# Changing a nanobody against a bacterial PD(D/E)XK endonuclease domain-containing protein

Target sequence: MIERANAFNTGIASEYLVLHKLYRLGLEAHLSQGNKKSIDIRVVLNDQKTLSIDVKSVRGYSSLIVNNVIARDNHFIVFVVYNNKFDEVGVIPEIFIVPSQDVVTLLTDFSGQKRIMKGKILDYKDKWEILRG

Starting nanobody: EVQLVESGGGLVQPGGSLRLSCAASGFIFIHYKMSWVRQAPGKGLEWVATISGLGIPKDYVDSVKGRFTISRDNAKKSLYLQMNSLRAEDTAVYYCAKVSFENNIAWFDYRGQGTLVTVSS

Predicted starting complex, target first:
Amino acid sequence: MIERANAFNTGIASEYLVLHKLYRLGLEAHLSQGNKKSIDIRVVLNDQKTLSIDVKSVRGYSSLIVNNVIARDNHFIVFVVYNNKFDEVGVIPEIFIVPSQDVVTLLTDFSGQKRIMKGKILDYKDKWEILRG
Amino acid sequence: EVQLVESGGGLVQPGGSLRLSCAASGFIFIHYKMSWVRQAPGKGLEWVATISGLGIPKDYVDSVKGRFTISRDNAKKSLYLQMNSLRAEDTAVYYCAKVSFENNIAWFDYRGQGTLVTVSS
Repeated sequence: MIERANAFNTGIASEYLVLHKLYRLGLEAHLSQGNKKSIDIRVVLNDQKTLSIDVKSVRGYSSLIVNNVIARDNHFIVFVVYNNKFDEVGVIPEIFIVPSQDVVTLLTDFSGQKRIMKGKILDYKDKWEILRG
Repeated sequence: EVQLVESGGGLVQPGGSLRLSCAASGFIFIHYKMSWVRQAPGKGLEWVATISGLGIPKDYVDSVKGRFTISRDNAKKSLYLQMNSLRAEDTAVYYCAKVSFENNIAWFDYRGQGTLVTVSS
């Protein structure tokens, strides 16, 4: 129960952090209704273009589980890594903005568990401009 | 509407080099992987190379590894293929393709006229 509560808190905090960043960057964004699988945030670029974001986060330094990532146009995975400093509220985590089609290319399979290693996505750090184009 | 305009083809001797260009418009260029595909006379389409939106990673068919380099300039919305050490079997019409994904399935949108590369003595 305590570990499930911690995972939930990390997830919700990370979703709001990403939403906060999007608004500070001038992007209209909304949390998904009904909590659709693999879509946490929708970004409205214009009347005809909407992006979807799935937020994946980890408290420590370990890799992030990506078992349910599907490559799809206009779909991004945003990784939030706290480096064991989640409880230090003044410390800003590392954030990586990765197109879903790149995630499926960069993942590593550990005995049926698919993970993304931070070293594989370093070039995506703080690449918020990829969303606007 | 998506537009892809290829250029830079021509006649070249074996061992020579060519640089192909593709001007893209009508879509958010950086959001998409881009590919070069080619069709030799009397043959089907062959995938040549793919480049991700940020310019990494890149991937190539085995027959061109070490000889061809795919690149992109997102500010100019342009895709390039540097072809070195050309061989007769590289003779083909080369097409620029936007790569779309749905449910882990990729498909190529190639709608330009292509650019002809002829490698001949």

The site on this endonuclease domain-containing protein includes a loop from Ile70 to Asn74, strand residues such as Lys49, Leu51 and Phe76, and largely helical stretches at Gln101 to Leu106 and Asp123 to Ile130. Numbering is sequential along each chain and follows no antibody scheme.

All structures and outcomes here are computed, and none has been measured. Each round alters the incumbent, the best design so far, and is compared with it.

## Round 1: leucine in place of Pro57

What does leucine do at this CDR2 position?

Prediction: The change is advantageous and enters the incumbent. Proline only grazes target Thr105 and Tyr124, whereas leucine lies against Asp102, Thr105 and Leu106. Its longer nonpolar reach probably covers this helix better, although binder His31 and Ser52 give up some hydrogen bonding.

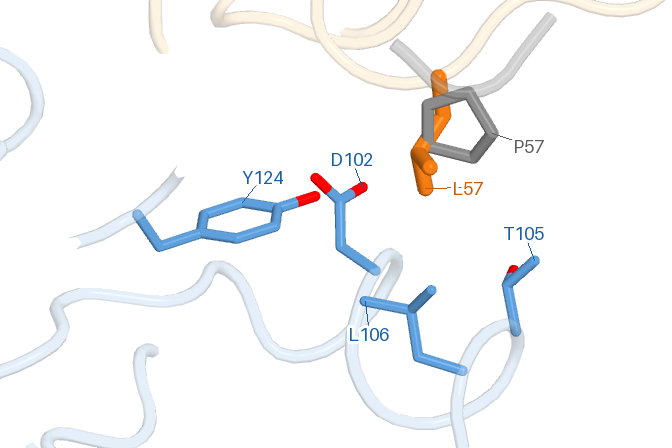
Leucine (orange) in place of Pro57 (gray), with target Asp102, Thr105, Leu106 and Tyr124 (blue). Only one of the repeated predictions is pictured each time, with dashes for its possible hydrogen bonds; some don't hold up in repeat predictions, and the text doesn't count them.

## Round 2: asparagine in place of Phe101

How does an amide compare with a ring in CDR3?

Prediction: It is damaging, so Phe101 stays. Asparagine keeps the backbone hydrogen bonds to target Asp73 and contact with Arg72, but no longer meets Ala71 or Gln101. The ring's broad surface seems to matter.

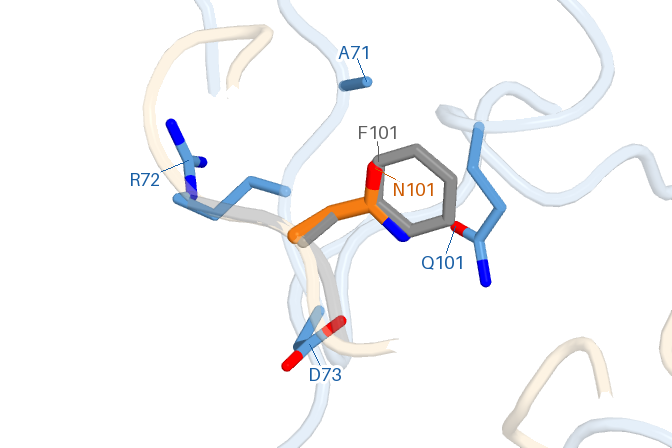
Asparagine in place of Phe101, with target Ala71, Arg72, Asp73 and Gln101.

## Round 3: methionine in place of Gly53

What follows from adding a side chain here in CDR2?

Prediction: Methionine is tolerated but not adopted. It reaches target Pro99 and Ile130, where glycine has no lasting contact. Binder His31 loses its backbone hydrogen bond to target Gln101, which may offset the gain.

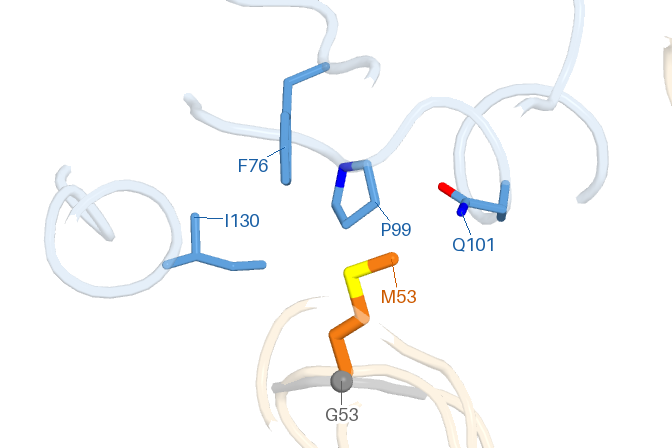
Methionine in place of Gly53, with target Phe76, Pro99, Gln101 and Ile130.

## Round 4: valine in place of Ile56, threonine in place of Phe101

What happens when both side chains shrink?

Prediction: The pair is damaging and is dropped. Valine still meets target Asp123 and Tyr124, and threonine keeps the ring's partners. However, binder His31 loses its bond to target Gln101, and binder Lys33 its salt bridge to target Asp102. Neither change can be blamed alone.

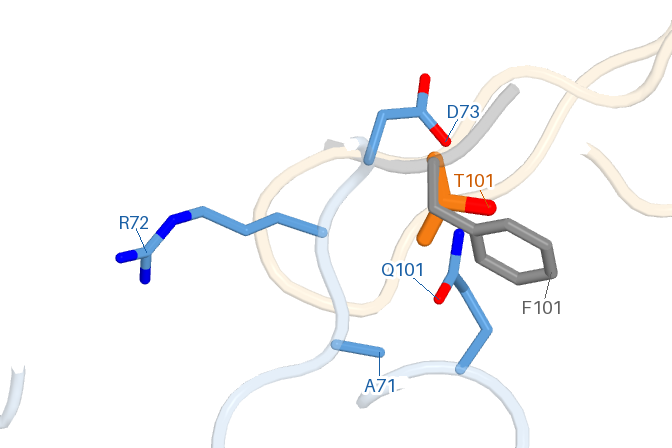
Threonine in place of Phe101, with target Ala71, Arg72, Asp73 and Gln101.

## Round 5: asparagine in place of Tyr32, arginine in place of Leu54

How do more polar residues fare in CDR1 and CDR2?

Prediction: Together they are severely damaging, and the incumbent stands. Binder Tyr32 ordinarily rests on target Asp73, and binder Leu54 on target Tyr124, Lys127 and Ile130. Arginine might suit that partly nonpolar, partly positive patch poorly, but the variant cannot be placed reliably, leaving the cause open.

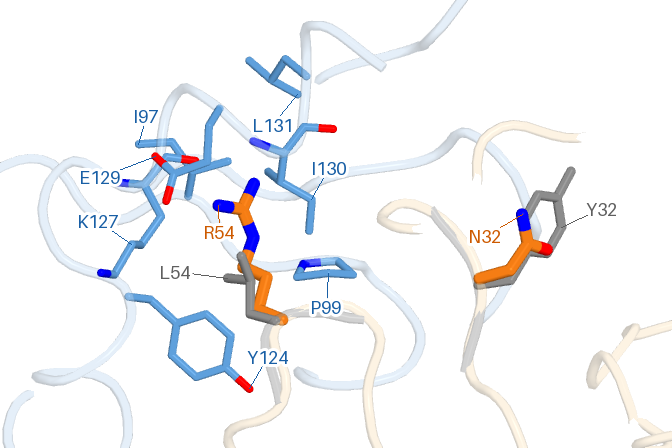
Arginine in place of Leu54 and asparagine in place of Tyr32, laid onto the earlier design's pose, with target residues including Tyr124, Lys127 and Ile130.

## Round 6: lysine in place of Ser52

What does a long, positive side chain do here?

Prediction: Lysine is highly damaging and is discarded. Serine just brushes target Asp102. Despite that nearby negative charge, the variant yields no trustworthy binding arrangement, so crowding is only a guess.

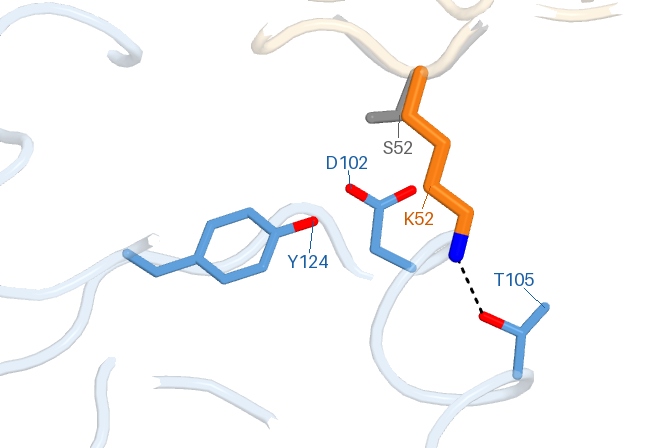
Lysine in place of Ser52, with target Asp102, Thr105 and Tyr124.

## Round 7: tyrosine in place of Lys33, aspartate in place of Asn103

What if the binder's loops become more negative?

Prediction: The result is damaging, and neither change is kept. Tyrosine replaces the salt bridge to target Asp102 with a hydrogen bond and packing. Aspartate trades a backbone bond with target Ala71 for a salt bridge with Arg72. Binder His31 and Leu57 also lose contacts with target Gln101 and Leu106, respectively, so the cost could have several sources.

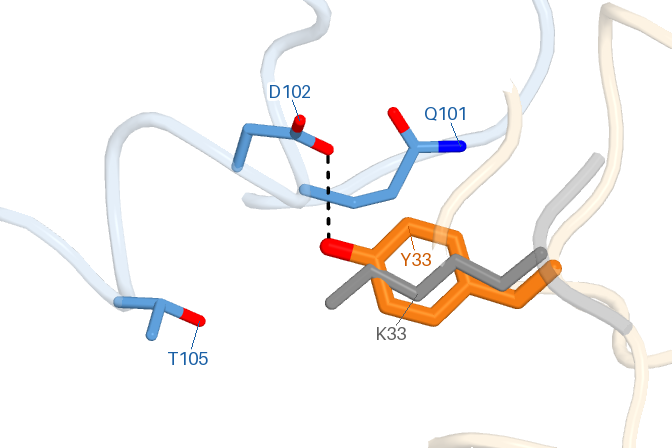
Tyrosine in place of Lys33, with target Gln101, Asp102 and Thr105.

## Round 8: glutamine in place of His31, methionine in place of Ile56

Do more flexible side chains make a difference?

Prediction: They are tolerated, without displacing the incumbent. Glutamine adds hydrogen bonds to target Lys49 and the Leu131 backbone, and leans on Phe76 instead of Leu51. Methionine retains target Asp123 and Tyr124. The extra hydrogen bonds bring no evident net benefit.

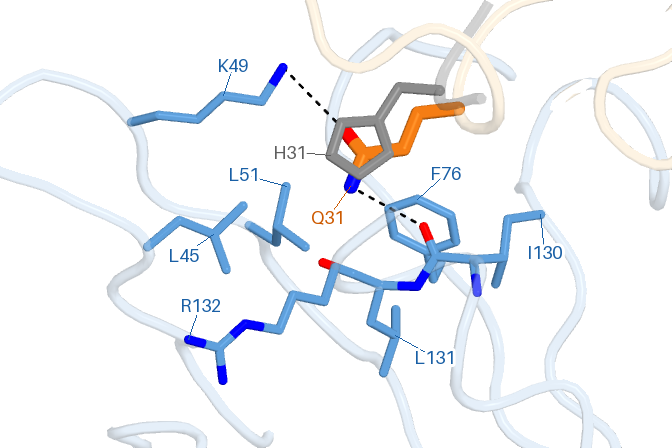
Glutamine in place of His31, with target residues including Lys49, Leu51, Phe76 and Leu131.

## Round 9: phenylalanine in place of Ile30, leucine in place of Asn104

How does the site respond to more nonpolar bulk?

Prediction: This combination is severely damaging and is set aside. In the incumbent, Ile30 touches target Glu129 and Ile130, while binder Asn104 touches target Ile70 and hydrogen-bonds to the Ala71 backbone. Leucine's side chain cannot form such a bond, but with no dependable model of the complex, either change could be responsible.

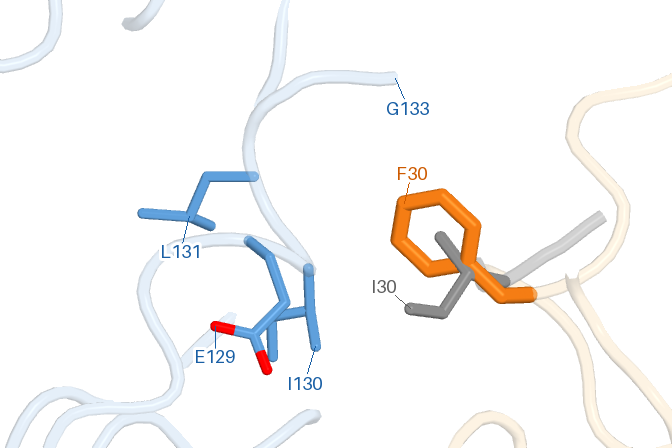
Phenylalanine in place of Ile30, with target Glu129, Ile130, Leu131 and Gly133.

## Round 10: arginine in place of Tyr32, alanine in place of Ser52

What comes of adding a charge while trimming serine?

Prediction: The pair is damaging, leaving the incumbent unchanged. Arginine forms a salt bridge with target Asp73 but approaches target Lys49, where repulsion may outweigh it. Alanine, like serine, only skims target Asp102, though its effect is not isolated.

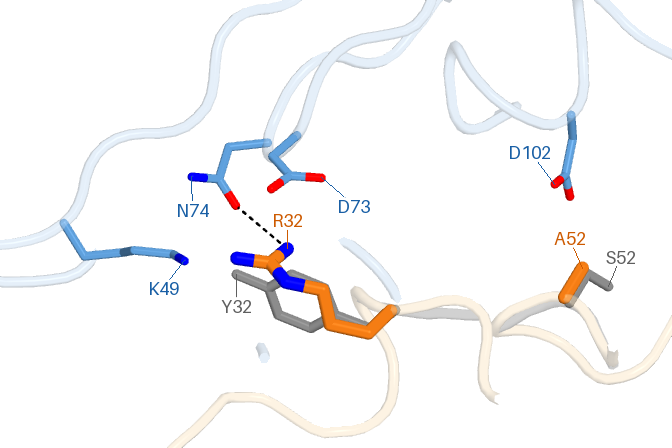
Arginine in place of Tyr32 and alanine in place of Ser52, with target Lys49, Asp73, Asn74 and Asp102.

## Round 11: tyrosine in place of Asn103

How does another ring in CDR3 fare?

Prediction: It is damaging, so Asn103 remains. Tyrosine preserves the backbone bond with target Ala71 and adds contact with Ile70. These contacts do not explain the decline.

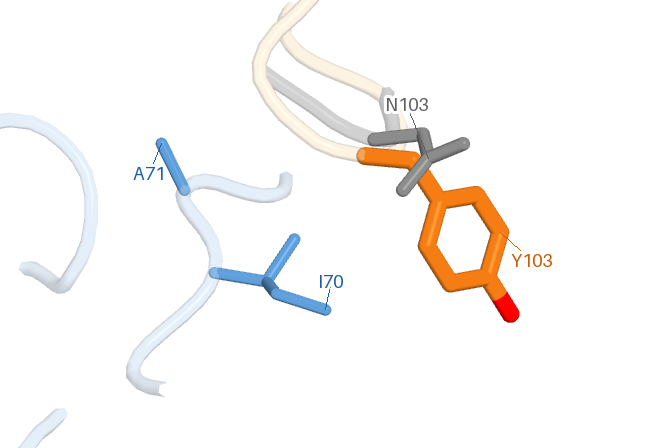
Tyrosine in place of Asn103, with target Ile70 and Ala71.

## Round 12: glutamate in place of Trp107

Does exchanging this ring for an acid matter?

Prediction: Glutamate is tolerated but not carried forward. Neither residue consistently touches the target, which probably explains the neutral result.

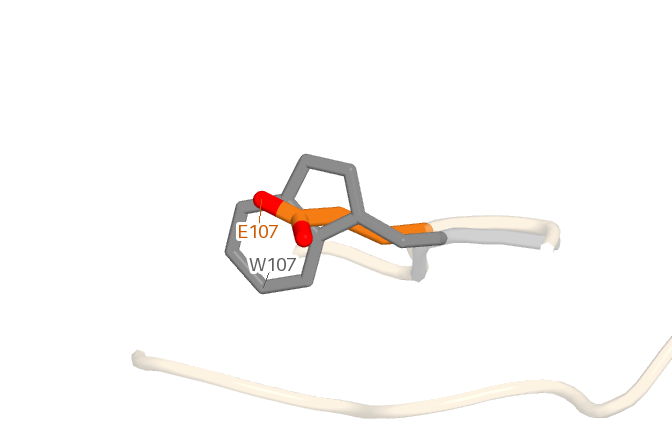
Glutamate in place of Trp107, with no target residue close enough to draw.

## Round 13: leucine in place of His31

What does an aliphatic side chain do here in CDR1?

Prediction: Leucine is advantageous and joins the incumbent. The hydrogen bonds to target Gln101 and Ile130 disappear, but leucine contacts Phe76 as well as Leu51. Binder Leu54 also reaches target Glu129. Since glutamine meets Phe76 in round 8 without a net gain, a compact nonpolar group may be what suits this patch.

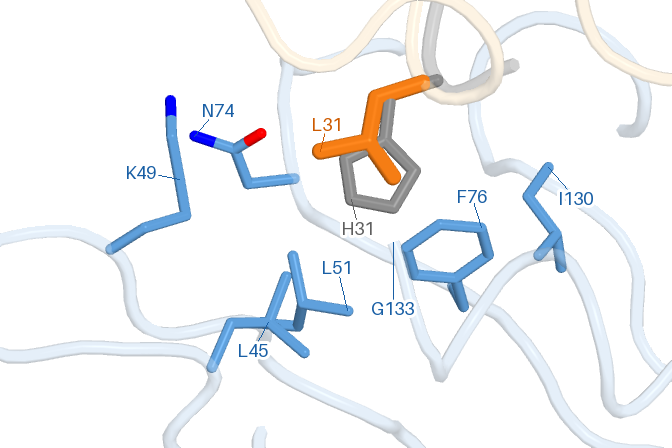
Leucine in place of His31, with target residues including Leu51, Phe76 and Ile130.

## Round 14: tyrosine in place of Leu31, serine in place of Phe101

What if CDR1 gains a ring while CDR3 gives one up?

Prediction: The exchange is severely damaging and is not retained. Tyrosine extends to target Leu45, Asn74, Ile130 and Gly133. Serine keeps the backbone bonds to target Asp73 but loses the ring's packing, and binder Lys33 loses its salt bridge. Round 2 makes serine a plausible cause, without clearing tyrosine.

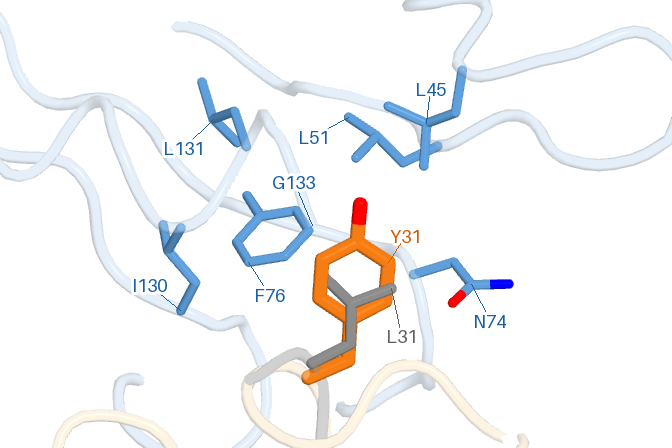
Tyrosine in place of Leu31, with target residues including Leu45, Leu51, Asn74 and Phe76.

## Round 15: asparagine in place of Lys33, methionine in place of Gly53

How does methionine fare when paired with a shorter residue at 33?

Prediction: The pair is advantageous, and both changes are kept. Methionine fills in against target Phe76, Pro99 and Ile130, which glycine does not steadily touch. Asparagine gives up the salt bridge and hardly reaches target Gln101 or Asp102. Methionine alone is merely tolerated in round 3, so the gain may depend on Asn33, on the newer Leu31, or on both.

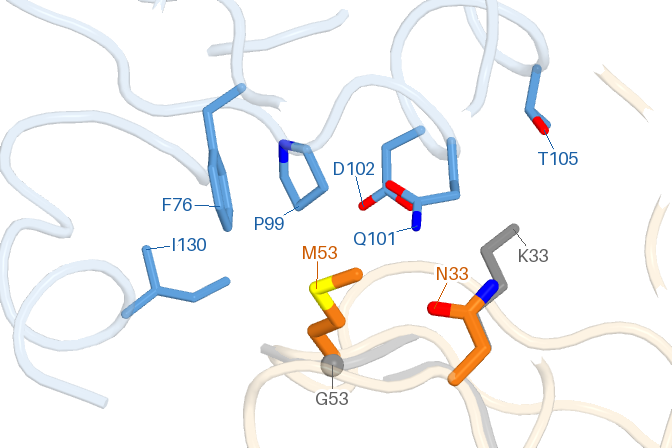
Asparagine in place of Lys33 and methionine in place of Gly53, with target residues including Phe76, Pro99, Asp102 and Ile130.

## The resulting design

The best design overall carries Leu31, Asn33, Met53 and Leu57. It is predicted to be far better than the start, with a confidently modelled interface.

Final sequence: EVQLVESGGGLVQPGGSLRLSCAASGFIFILYNMSWVRQAPGKGLEWVATISMLGILKDYVDSVKGRFTISRDNAKKSLYLQMNSLRAEDTAVYYCAKVSFENNIAWFDYRGQGTLVTVSS

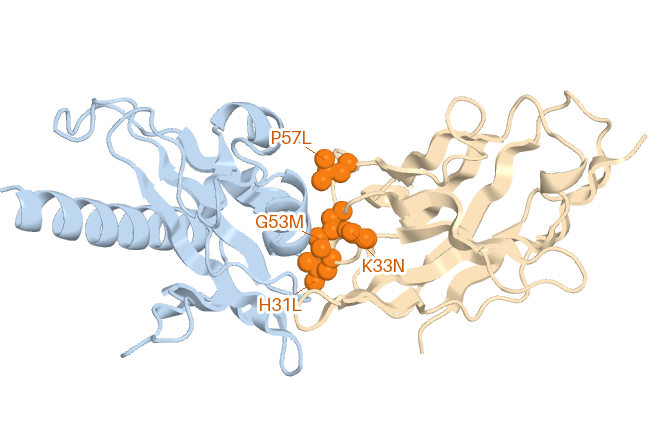
The whole final complex, with the target pale blue, the binder pale orange and side chains that differ from the start as orange spheres.

## What this target wants

The predictions favor medium-sized nonpolar side chains across CDR1 and CDR2. Binder Leu31 covers target Leu51 and Phe76, and binder Leu57 lies along the target helix at Asp102 to Leu106. Binder Met53, alongside Leu31 and Asn33, meets target Phe76, Pro99 and Ile130. Binder Ile30, Leu54 and Ile56 extend the packing over the target's C-terminal stretch.

At the target's Ile70 to Asp73 loop, the predictions favor keeping the binder's aromatic Phe101 and Asn103. Tyr32 and the hydrogen-bonding Asn104 also look worth keeping, though they are varied only in pairs.

The predictions argue against small polar residues at binder position 101, lysine at 52, tyrosine at 103 and, less certainly, positive charge near target Lys49 or Lys127. Added hydrogen bonds or salt bridges do not by themselves signal stronger predicted binding.